# Substitutions in a minibinder against a DUF4442 protein

The target is a DUF4442 domain-containing protein from a Gammaproteobacteria bacterium.

Target sequence: MEKTQNPALKWGPRLINFPGMKFFVWLGISIGAPYSANIRPRILHFSEGHLEIRIKKRWALTNHMRTVHAVAMANLIELTASGAVQASIPKTARWIPRGMNIQYLKKAKTDLRSVCKFEIPDWNTAQDFSVSVDLFDTNEDVVAKGEVVILIGPKSDKR

Starting minibinder: SERERLVRRAERRFRRFLDNSPNISEEDKQELFLAFQFMAAIALRQGGPLQPLEDFFRAVAAAAQ

The predicted pose of the binder on its target:
Amino acid sequence: MEKTQNPALKWGPRLINFPGMKFFVWLGISIGAPYSANIRPRILHFSEGHLEIRIKKRWALTNHMRTVHAVAMANLIELTASGAVQASIPKTARWIPRGMNIQYLKKAKTDLRSVCKFEIPDWNTAQDFSVSVDLFDTNEDVVAKGEVVILIGPKSDKR
Amino acid sequence: SERERLVRRAERRFRRFLDNSPNISEEDKQELFLAFQFMAAIALRQGGPLQPLEDFFRAVAAAAQ
């Protein structure tokens, strides 16, 4: 019976050339970042400690100078870092974002690819952990570098 | 575990659906399956509800028609 459809799905099909918009909405919901559906991320690769995402340069993401807006790049960096952590962290541990630093190194005139790779930390030791993300243009030049600092550690209860 | 078995079964069903969907390009099938696997990996590690995986499957199936 079709009455169990998610209302967001009704909007998604009308806005998507392919199933991409519905996919982006559900991906965002699944990782707790539905806001990030607006950059329409596409997963290029994932494994433990490794996530790569691509976004297309499109009018909605650009600034007056027709380059990808710094805020859109920040969104991609945070999404890639948080996604990589969420896909890697065990059920018995938690993480909390602490901060993010971004260096904008080159004008973002093309589609962008984010790359996040990290060595798996000891999730059971309360500590700050730094997650680096690089953004590449289609010429494979780095246009931005981000560092997302998170607090990791074991969950404190048995609820 | 039972949860892991349910997720892996859902993953296999989604792959079978994609393989039987001639109106989805091979590139799109690859991207969709990778996205499903990513969502599945998060669900297994975080222990949250599995409904988003099912909703994603339904959304893709509806769009493919």
């Amino acid at each position: 019976m079709e009455k169990t459809q998610n209302p967001a799905l009704k909007w998604g099909p009308r806005l998507i050339n392919f199933p991409g918009m519905k996919f982006f909405v559900w991906l965002g919901i699944s990782i707790g970042a539905p806001y990030s559906a607006n950059i329409r991320p596409r997963i290029l690769h994932f494994s433990e400690g490794h996530l790569e995402i691509r976004i297309k340069k499109r009018w909605a993401l650009t600034n007056h100078m027709r380059t990808v807006h710094a805020v859109a790049m920040a969104n991609l960096i945070e999404l890639t870092a948080s996604g990589a952590v969420q896909a890697s962290i065990p059920k018995t541990a938690r993480w909390i974002p602490r901060g993010m630093n971004i260096q904008y190194l080159k004008k973002a005139k093309t589609d962008l690819r984010s790359v996040c790779k990290f060595e798996i930390p000891d999730w059971n030791t309360a500590q700050d952990f730094s997650v680096s993300v690089d953004l590449f243009d289609t010429n494979e030049d780095v246009v931005a570098k981000g560092e997302v600092v998170i607090l990791i550690g074991p969950k404190s209860d048995k609820r | 575990s039972e949860r892991e078995r349910l997720v892996r079964r859902a993953e296999r069903r989604f792959r079978r659906f994609l393989d039987n969907s001639p109106n989805i390009s091979e590139e799109d099938k690859q991207e969709l399956f990778l996205a499903f696997q990513f969502m599945a990996a998060i669900a297994l590690r975080q222990g949250g509800p599995l409904q988003p995986l099912e909703d994603f499957f339904r959304a893709v199936a509806a769009a493919a028609q």

All structures and effects on binding described here come from computer modelling of the interface, not from measurement.

## F38→L, P52→Y, A63→T

With F38→L, P52→Y and A63→T, predicted affinity decreases sharply from that of the starting design, which remains the template, the best design so far. Binder F38, on helix 2, sits among target L27, I31, I43, F46, L51, G83 and A87. Binder P52 only grazes target S30, and binder A63 has no stable partner. The mutant cannot be placed reliably, but leucine plausibly underfills this hydrophobic pocket.

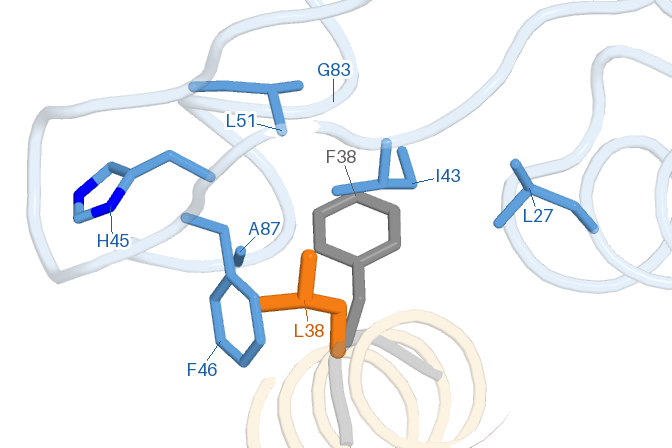
F38→L near target L27, I43, F46 and L51, with the old side chain gray, the new one orange and target residues blue. In every panel, a dashed line is a polar contact in that particular model; the description keeps to bonds found in a majority of the models.

## D55→P, F56→Y, A62→V

Computed binding goes down steeply when helix 3 takes D55→P, F56→Y and A62→V. In the template, D55 and F56 lie against target W26, the ring also reaching target F23, while binder A62 is off the interface. No dependable complex emerges. Proline lacks a backbone NH and may distort the helix, though its effect is not isolated.

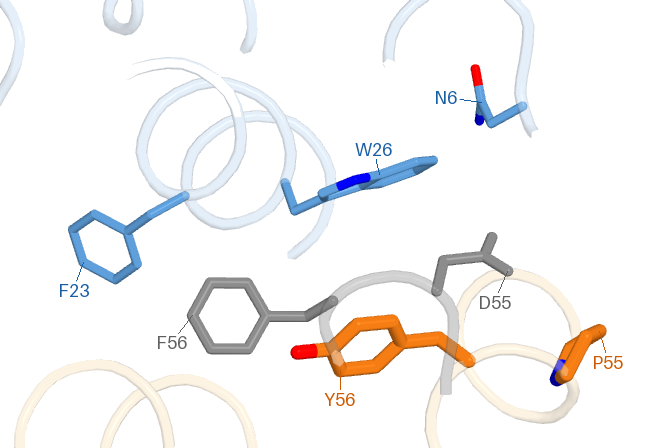
F56→Y and D55→P beside target F23 and W26.

## E31→K, L34→I, F38→L

The mutant carrying E31→K, L34→I and F38→L shows a large decrease in predicted affinity. Its position on the target is uncertain, so the old contacts are the only guide. Binder E31 forms a salt bridge with target R42, which lysine would probably repel. Binder L34 rests on target I43, L44 and F46, so reshaping it along with binder F38 could loosen the shared hydrophobic patch.

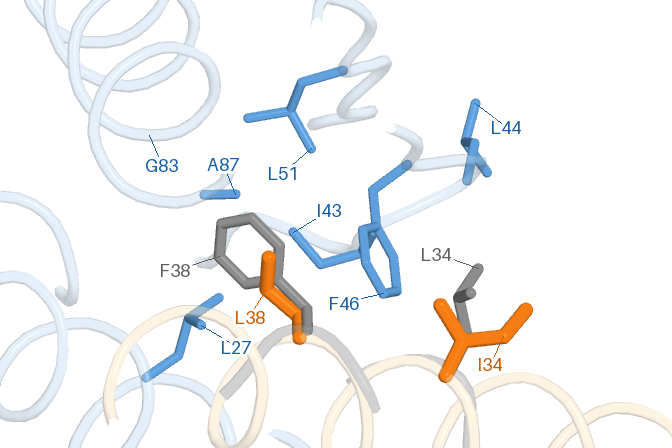
F38→L and L34→I with target I43, L44, F46 and L51.

## L32→Q, Q37→E, F56→Y

With L32→Q, Q37→E and F56→Y, predicted affinity increases, and this mutant becomes the template. Where binder F56 touched target F23 and W26, the tyrosine lies against target P19, K22 and F23 and hydrogen-bonds to the P19 backbone. Its hydroxyl adds a polar anchor while keeping an aromatic face. Binder Q32 merely brushes target P19, where leucine packed, and binder E37 keeps the contact with target F46.

The binder also resettles: its F38 and I42 gain target W26 and its M39 gains target F23, while its F38 leaves target I31 and G83 and its D55 leaves W26. Tyrosine is a tempting explanation, but it also appeared in the losing proline mutant, and the credit here is shared.

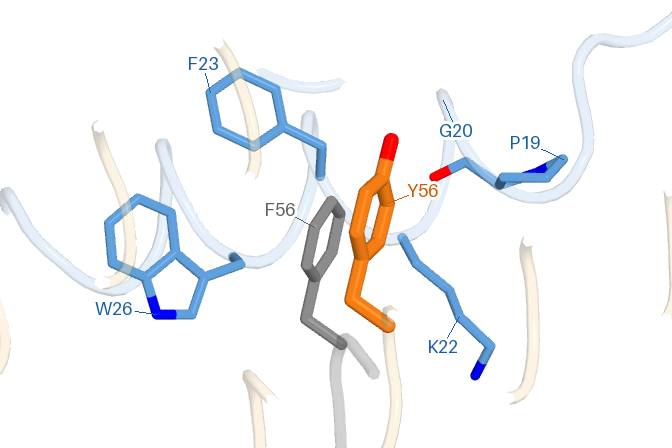
F56→Y among target P19, K22, F23 and W26.

## E11→V, F17→L, Q30→H

Adding E11→V, F17→L and Q30→H makes computed binding go down. None of these positions touches the target consistently, before or after. The binder shifts, taking its F38 and I42 off target W26 and its M39 off target F23, but the contacts do not reveal why.

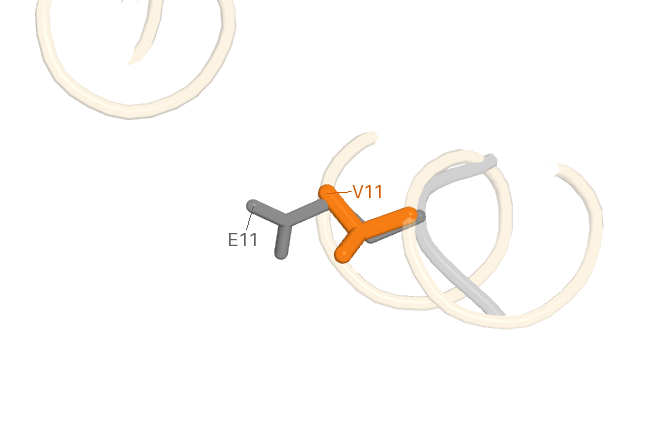
E11→V, with no target residue near enough to draw.

## I42→L, Y56→T, V60→H

Predicted affinity decreases greatly with I42→L, Y56→T and V60→H. Binder L42 keeps target Q86 and A87 but loses W26. Binder T56 retains only target F23, giving up the hydrogen bond, and binder position 60 moves from target P19 to F23. A new salt bridge joins binder E27 to target R54, yet apparently cannot offset the thinner coverage of target P19 and W26.

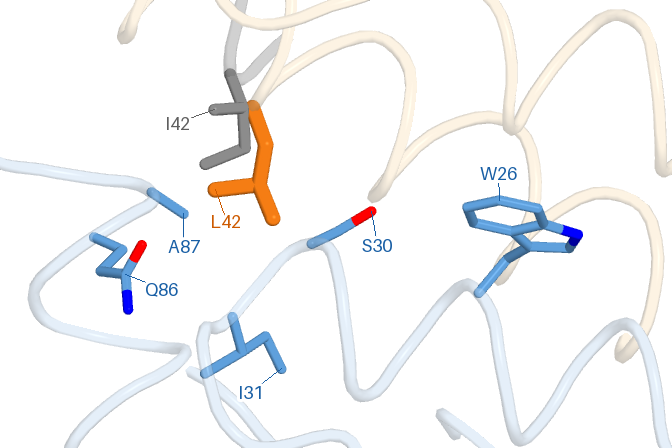
I42→L near target W26, Q86 and A87.

## S21→D, E37→Q, Y56→F

Combining S21→D with the reversions E37→Q and Y56→F sends computed binding far down. Binder F56 trades target P19, K22 and F23 for W26 and has no hydroxyl for the hydrogen bond. Binder Q37 hardly reaches target F46, and the binder's loop position 21 stays clear of the interface. This suggests that the template's Y56, E37 or both matter.

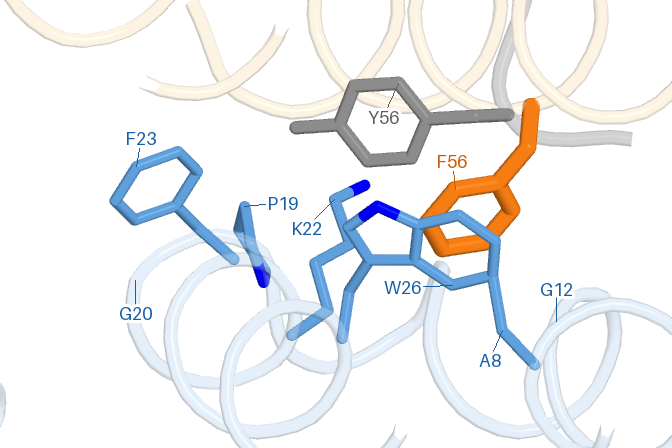
Y56→F with target P19, K22, F23 and W26.

## L34→V, R45→H, Y56→H

For L34→V, R45→H and Y56→H, the decrease in predicted affinity is large. The template's R45 forms a salt bridge with target E48 and hydrogen-bonds to the backbone of target A87 and S88. Histidine, shorter and mostly neutral, is unlikely to do both. Binder positions 34 and 56 shrink too, and without a trustworthy complex the effects cannot be separated.

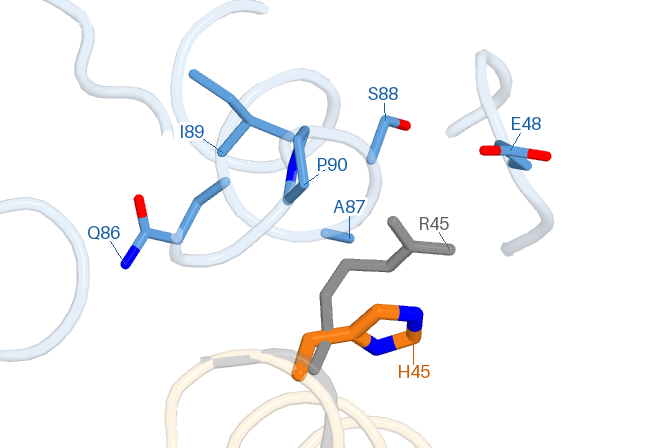
R45→H beside target E48, A87 and S88.

## F38→I, R45→V, Q46→N

Computed binding goes down heavily on introducing F38→I, R45→V and Q46→N. The mutant finds no convincing placement. It lacks both the pocket-filling ring and the charge that pairs with target E48. The template's Q46 also hydrogen-bonds to the backbone of target Q86 and I89, which asparagine may be too short to reach.

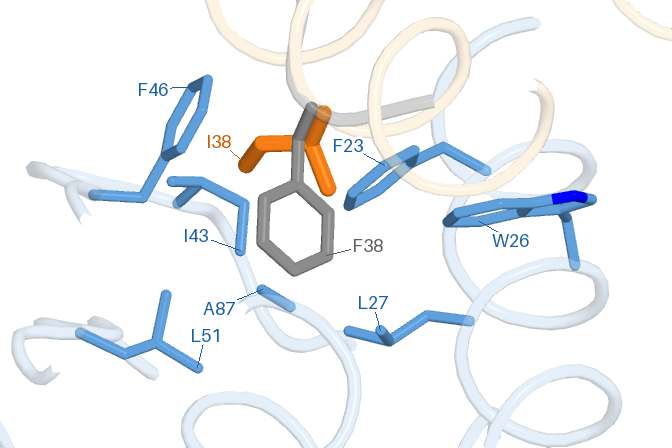
F38→I among target F23, L27, I43 and F46.

## E31→K, E37→Q, A63→R

Together, E31→K, E37→Q and A63→R decrease predicted affinity sharply. In the template, E31 pairs with target R42 and R54, E37 lies on target F46, and A63 meets target P19. The new geometry is unresolved, but each substitution makes the binder more positive, and a lysine facing those arginines looks especially unfavorable.

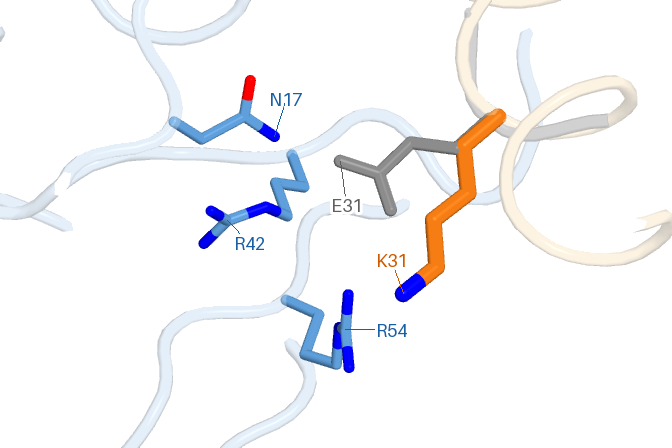
E31→K near target R42 and R54.

## N23→K, Q32→M, G48→Q

When N23→K, Q32→M and G48→Q are made, computed binding goes far down. Binder N23 and G48 lie in loops with no lasting target contact, and binder Q32 only skims target P19. The mutant has no reliable docking, and these contacts leave the loss unexplained.

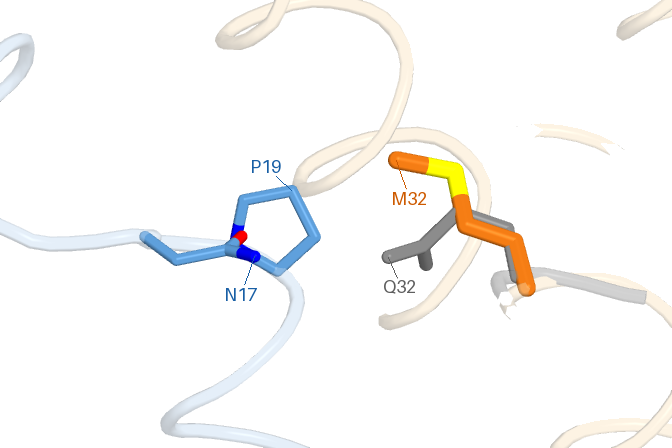
Q32→M beside target N17 and P19.

## L34→F, F38→L, R45→A

Predicted affinity decreases steeply for the L34→F, F38→L and R45→A mutant. No clear binding mode results. Swapping leucine and phenylalanine preserves the hydrophobic composition over target I43 and F46, but probably misplaces the bulk. Meanwhile, alanine cannot supply the arginine's bonds to target E48, A87 and S88.

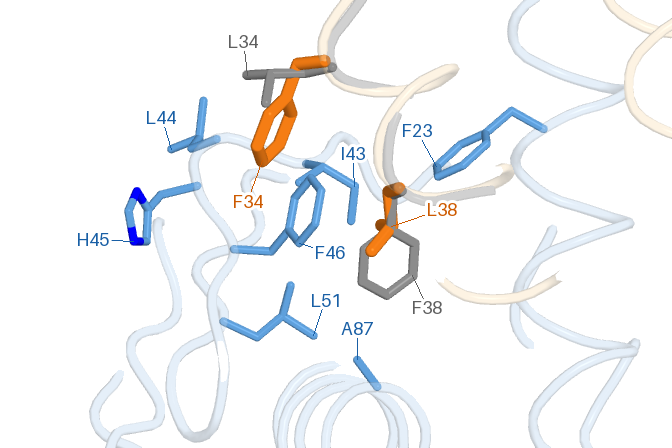
F38→L and L34→F with target F23, I43, L44 and F46.

## L34→E, R45→N, V60→T

The substitutions L34→E, R45→N and V60→T take computed binding down by a wide margin. The complex is too uncertain to read. Judging from the template, glutamate would put a charge against nonpolar target I43, L44 and F46, asparagine would forfeit the salt bridge to target E48, and threonine would bring a hydroxyl to target P19.

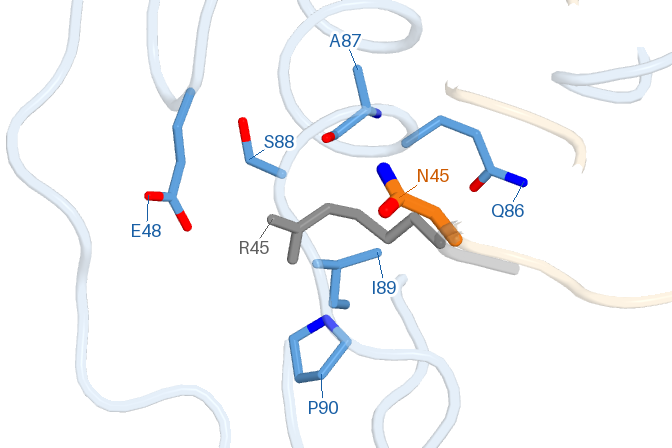
R45→N near target E48, A87, S88 and I89.

## E31→H, E37→D, F38→L

With E31→H, E37→D and F38→L, predicted affinity decreases greatly. In a shifted complex, binder L38 holds target F23, I43 and F46 but loses W26, L27, L51 and A87, supporting the idea that leucine underfills the pocket. Binder H31 hydrogen-bonds to the target I43 backbone but lacks the salt bridges to target R42 and R54, which now pair with binder D28 and E27. Binder D37 stays on target F46.

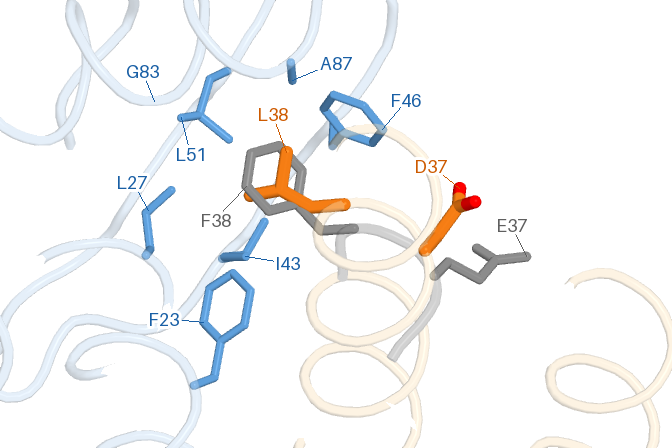
F38→L and E37→D among target F23, L27, I43 and F46.

## M39→I, I42→E, Q46→N

Making M39→I, I42→E and Q46→N drives computed binding far down. The template's M39 covers target F23 and W26, and its I42 fits between target W26, Q86 and A87. Although the mutant cannot be positioned with confidence, burying a carboxylate there is probably costly, and the shorter amide may miss the target backbone.

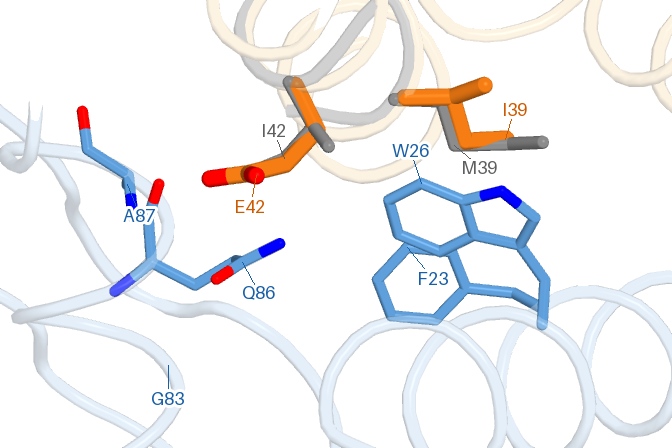
I42→E and M39→I with target F23, W26, Q86 and A87.

## Q32→L, L34→S, Q46→N

The Q32→L, L34→S and Q46→N mutant gives a large decrease in predicted affinity. Its placement is again doubtful. Leucine restores the starting residue near target P19, but small, polar serine would probably leave target I43, L44 and F46 poorly covered. Asparagine may also lose the bonds to target Q86 and I89.

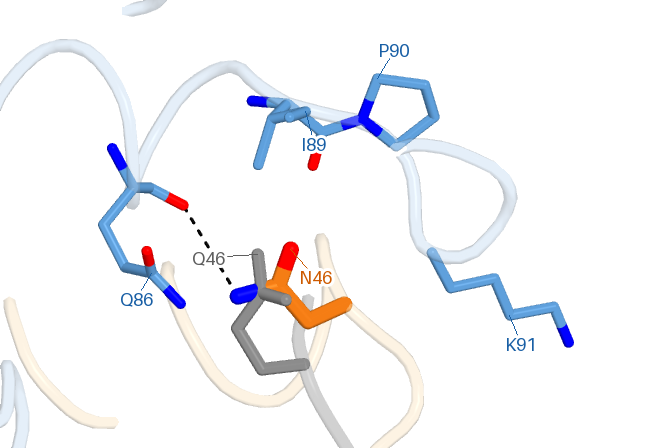
Q46→N beside target Q86 and I89.

## F17→L, A43→L, G48→L

Computed binding goes up with F17→L, A43→L and G48→L, and all are carried forward. Binder A43 had no steady partner, whereas the longer leucine reaches the indole of target W26, which binder F38 now leaves. Binder L17 and L48 stay off the target. The new hydrophobic contact is a plausible cause, though it is not isolated. F17→L also occurred in a losing mutant, so its role is unclear.

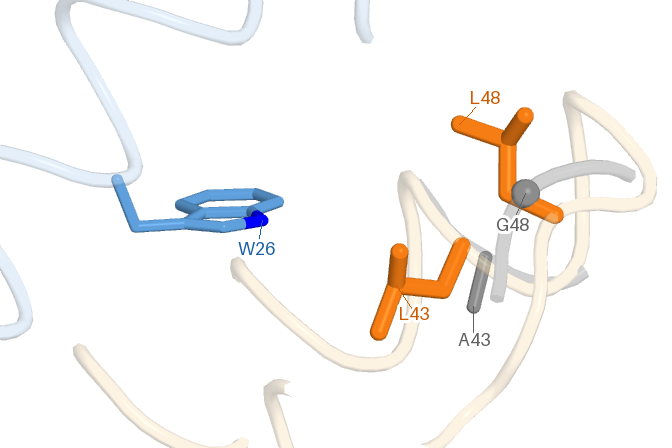
A43→L and G48→L with target W26.

## The resulting design

This last mutant is the best overall, with predicted affinity far above the start and a confidently modelled interface. It carries F17→L, L32→Q, Q37→E, A43→L, G48→L and F56→Y.

Final sequence: SERERLVRRAERRFRRLLDNSPNISEEDKQEQFLAFEFMAAILLRQGLPLQPLEDYFRAVAAAAQ

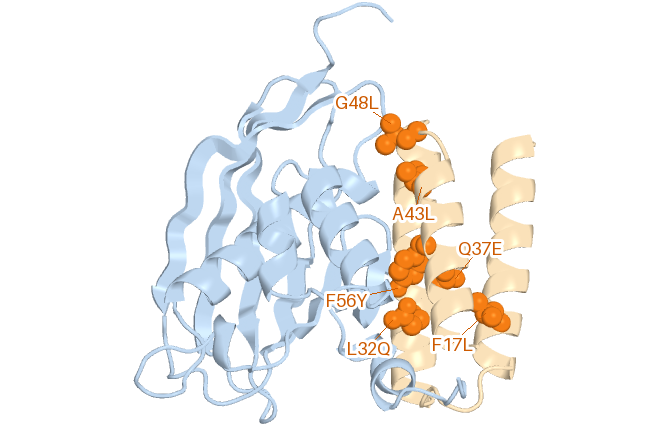
The whole final complex, target pale blue and binder pale orange, with side chains that differ from the start as orange spheres.

## What this target wants

The predictions favor a binder whose helix 2 presents a closely fitted hydrophobic face. Its centre is aromatic F38, in the pocket of target F23, L27, I43, F46, L51 and A87. Binder L34 covers target I43 and L44, while binder M39, I42 and L43 gather around target W26.

At the edges, they favor acidic binder E31 facing target R42 and R54, long, basic binder R45 reaching target E48, and binder Q46 bonding to the backbone of target Q86 and I89. Binder E37 lies on target F46. On helix 3, they favor Y56 against target P19, K22 and F23, though its hydrogen bond is not evident in the final complex, with small nonpolar binder V60 and A63 alongside.

Since substitutions always came in groups, individual preferences are inferences. The predictions argue against an aliphatic residue at binder position 38, polar residues at 34 or 42, lysine at 31, shorter side chains at 45, 46 or 56, and proline within helix 3.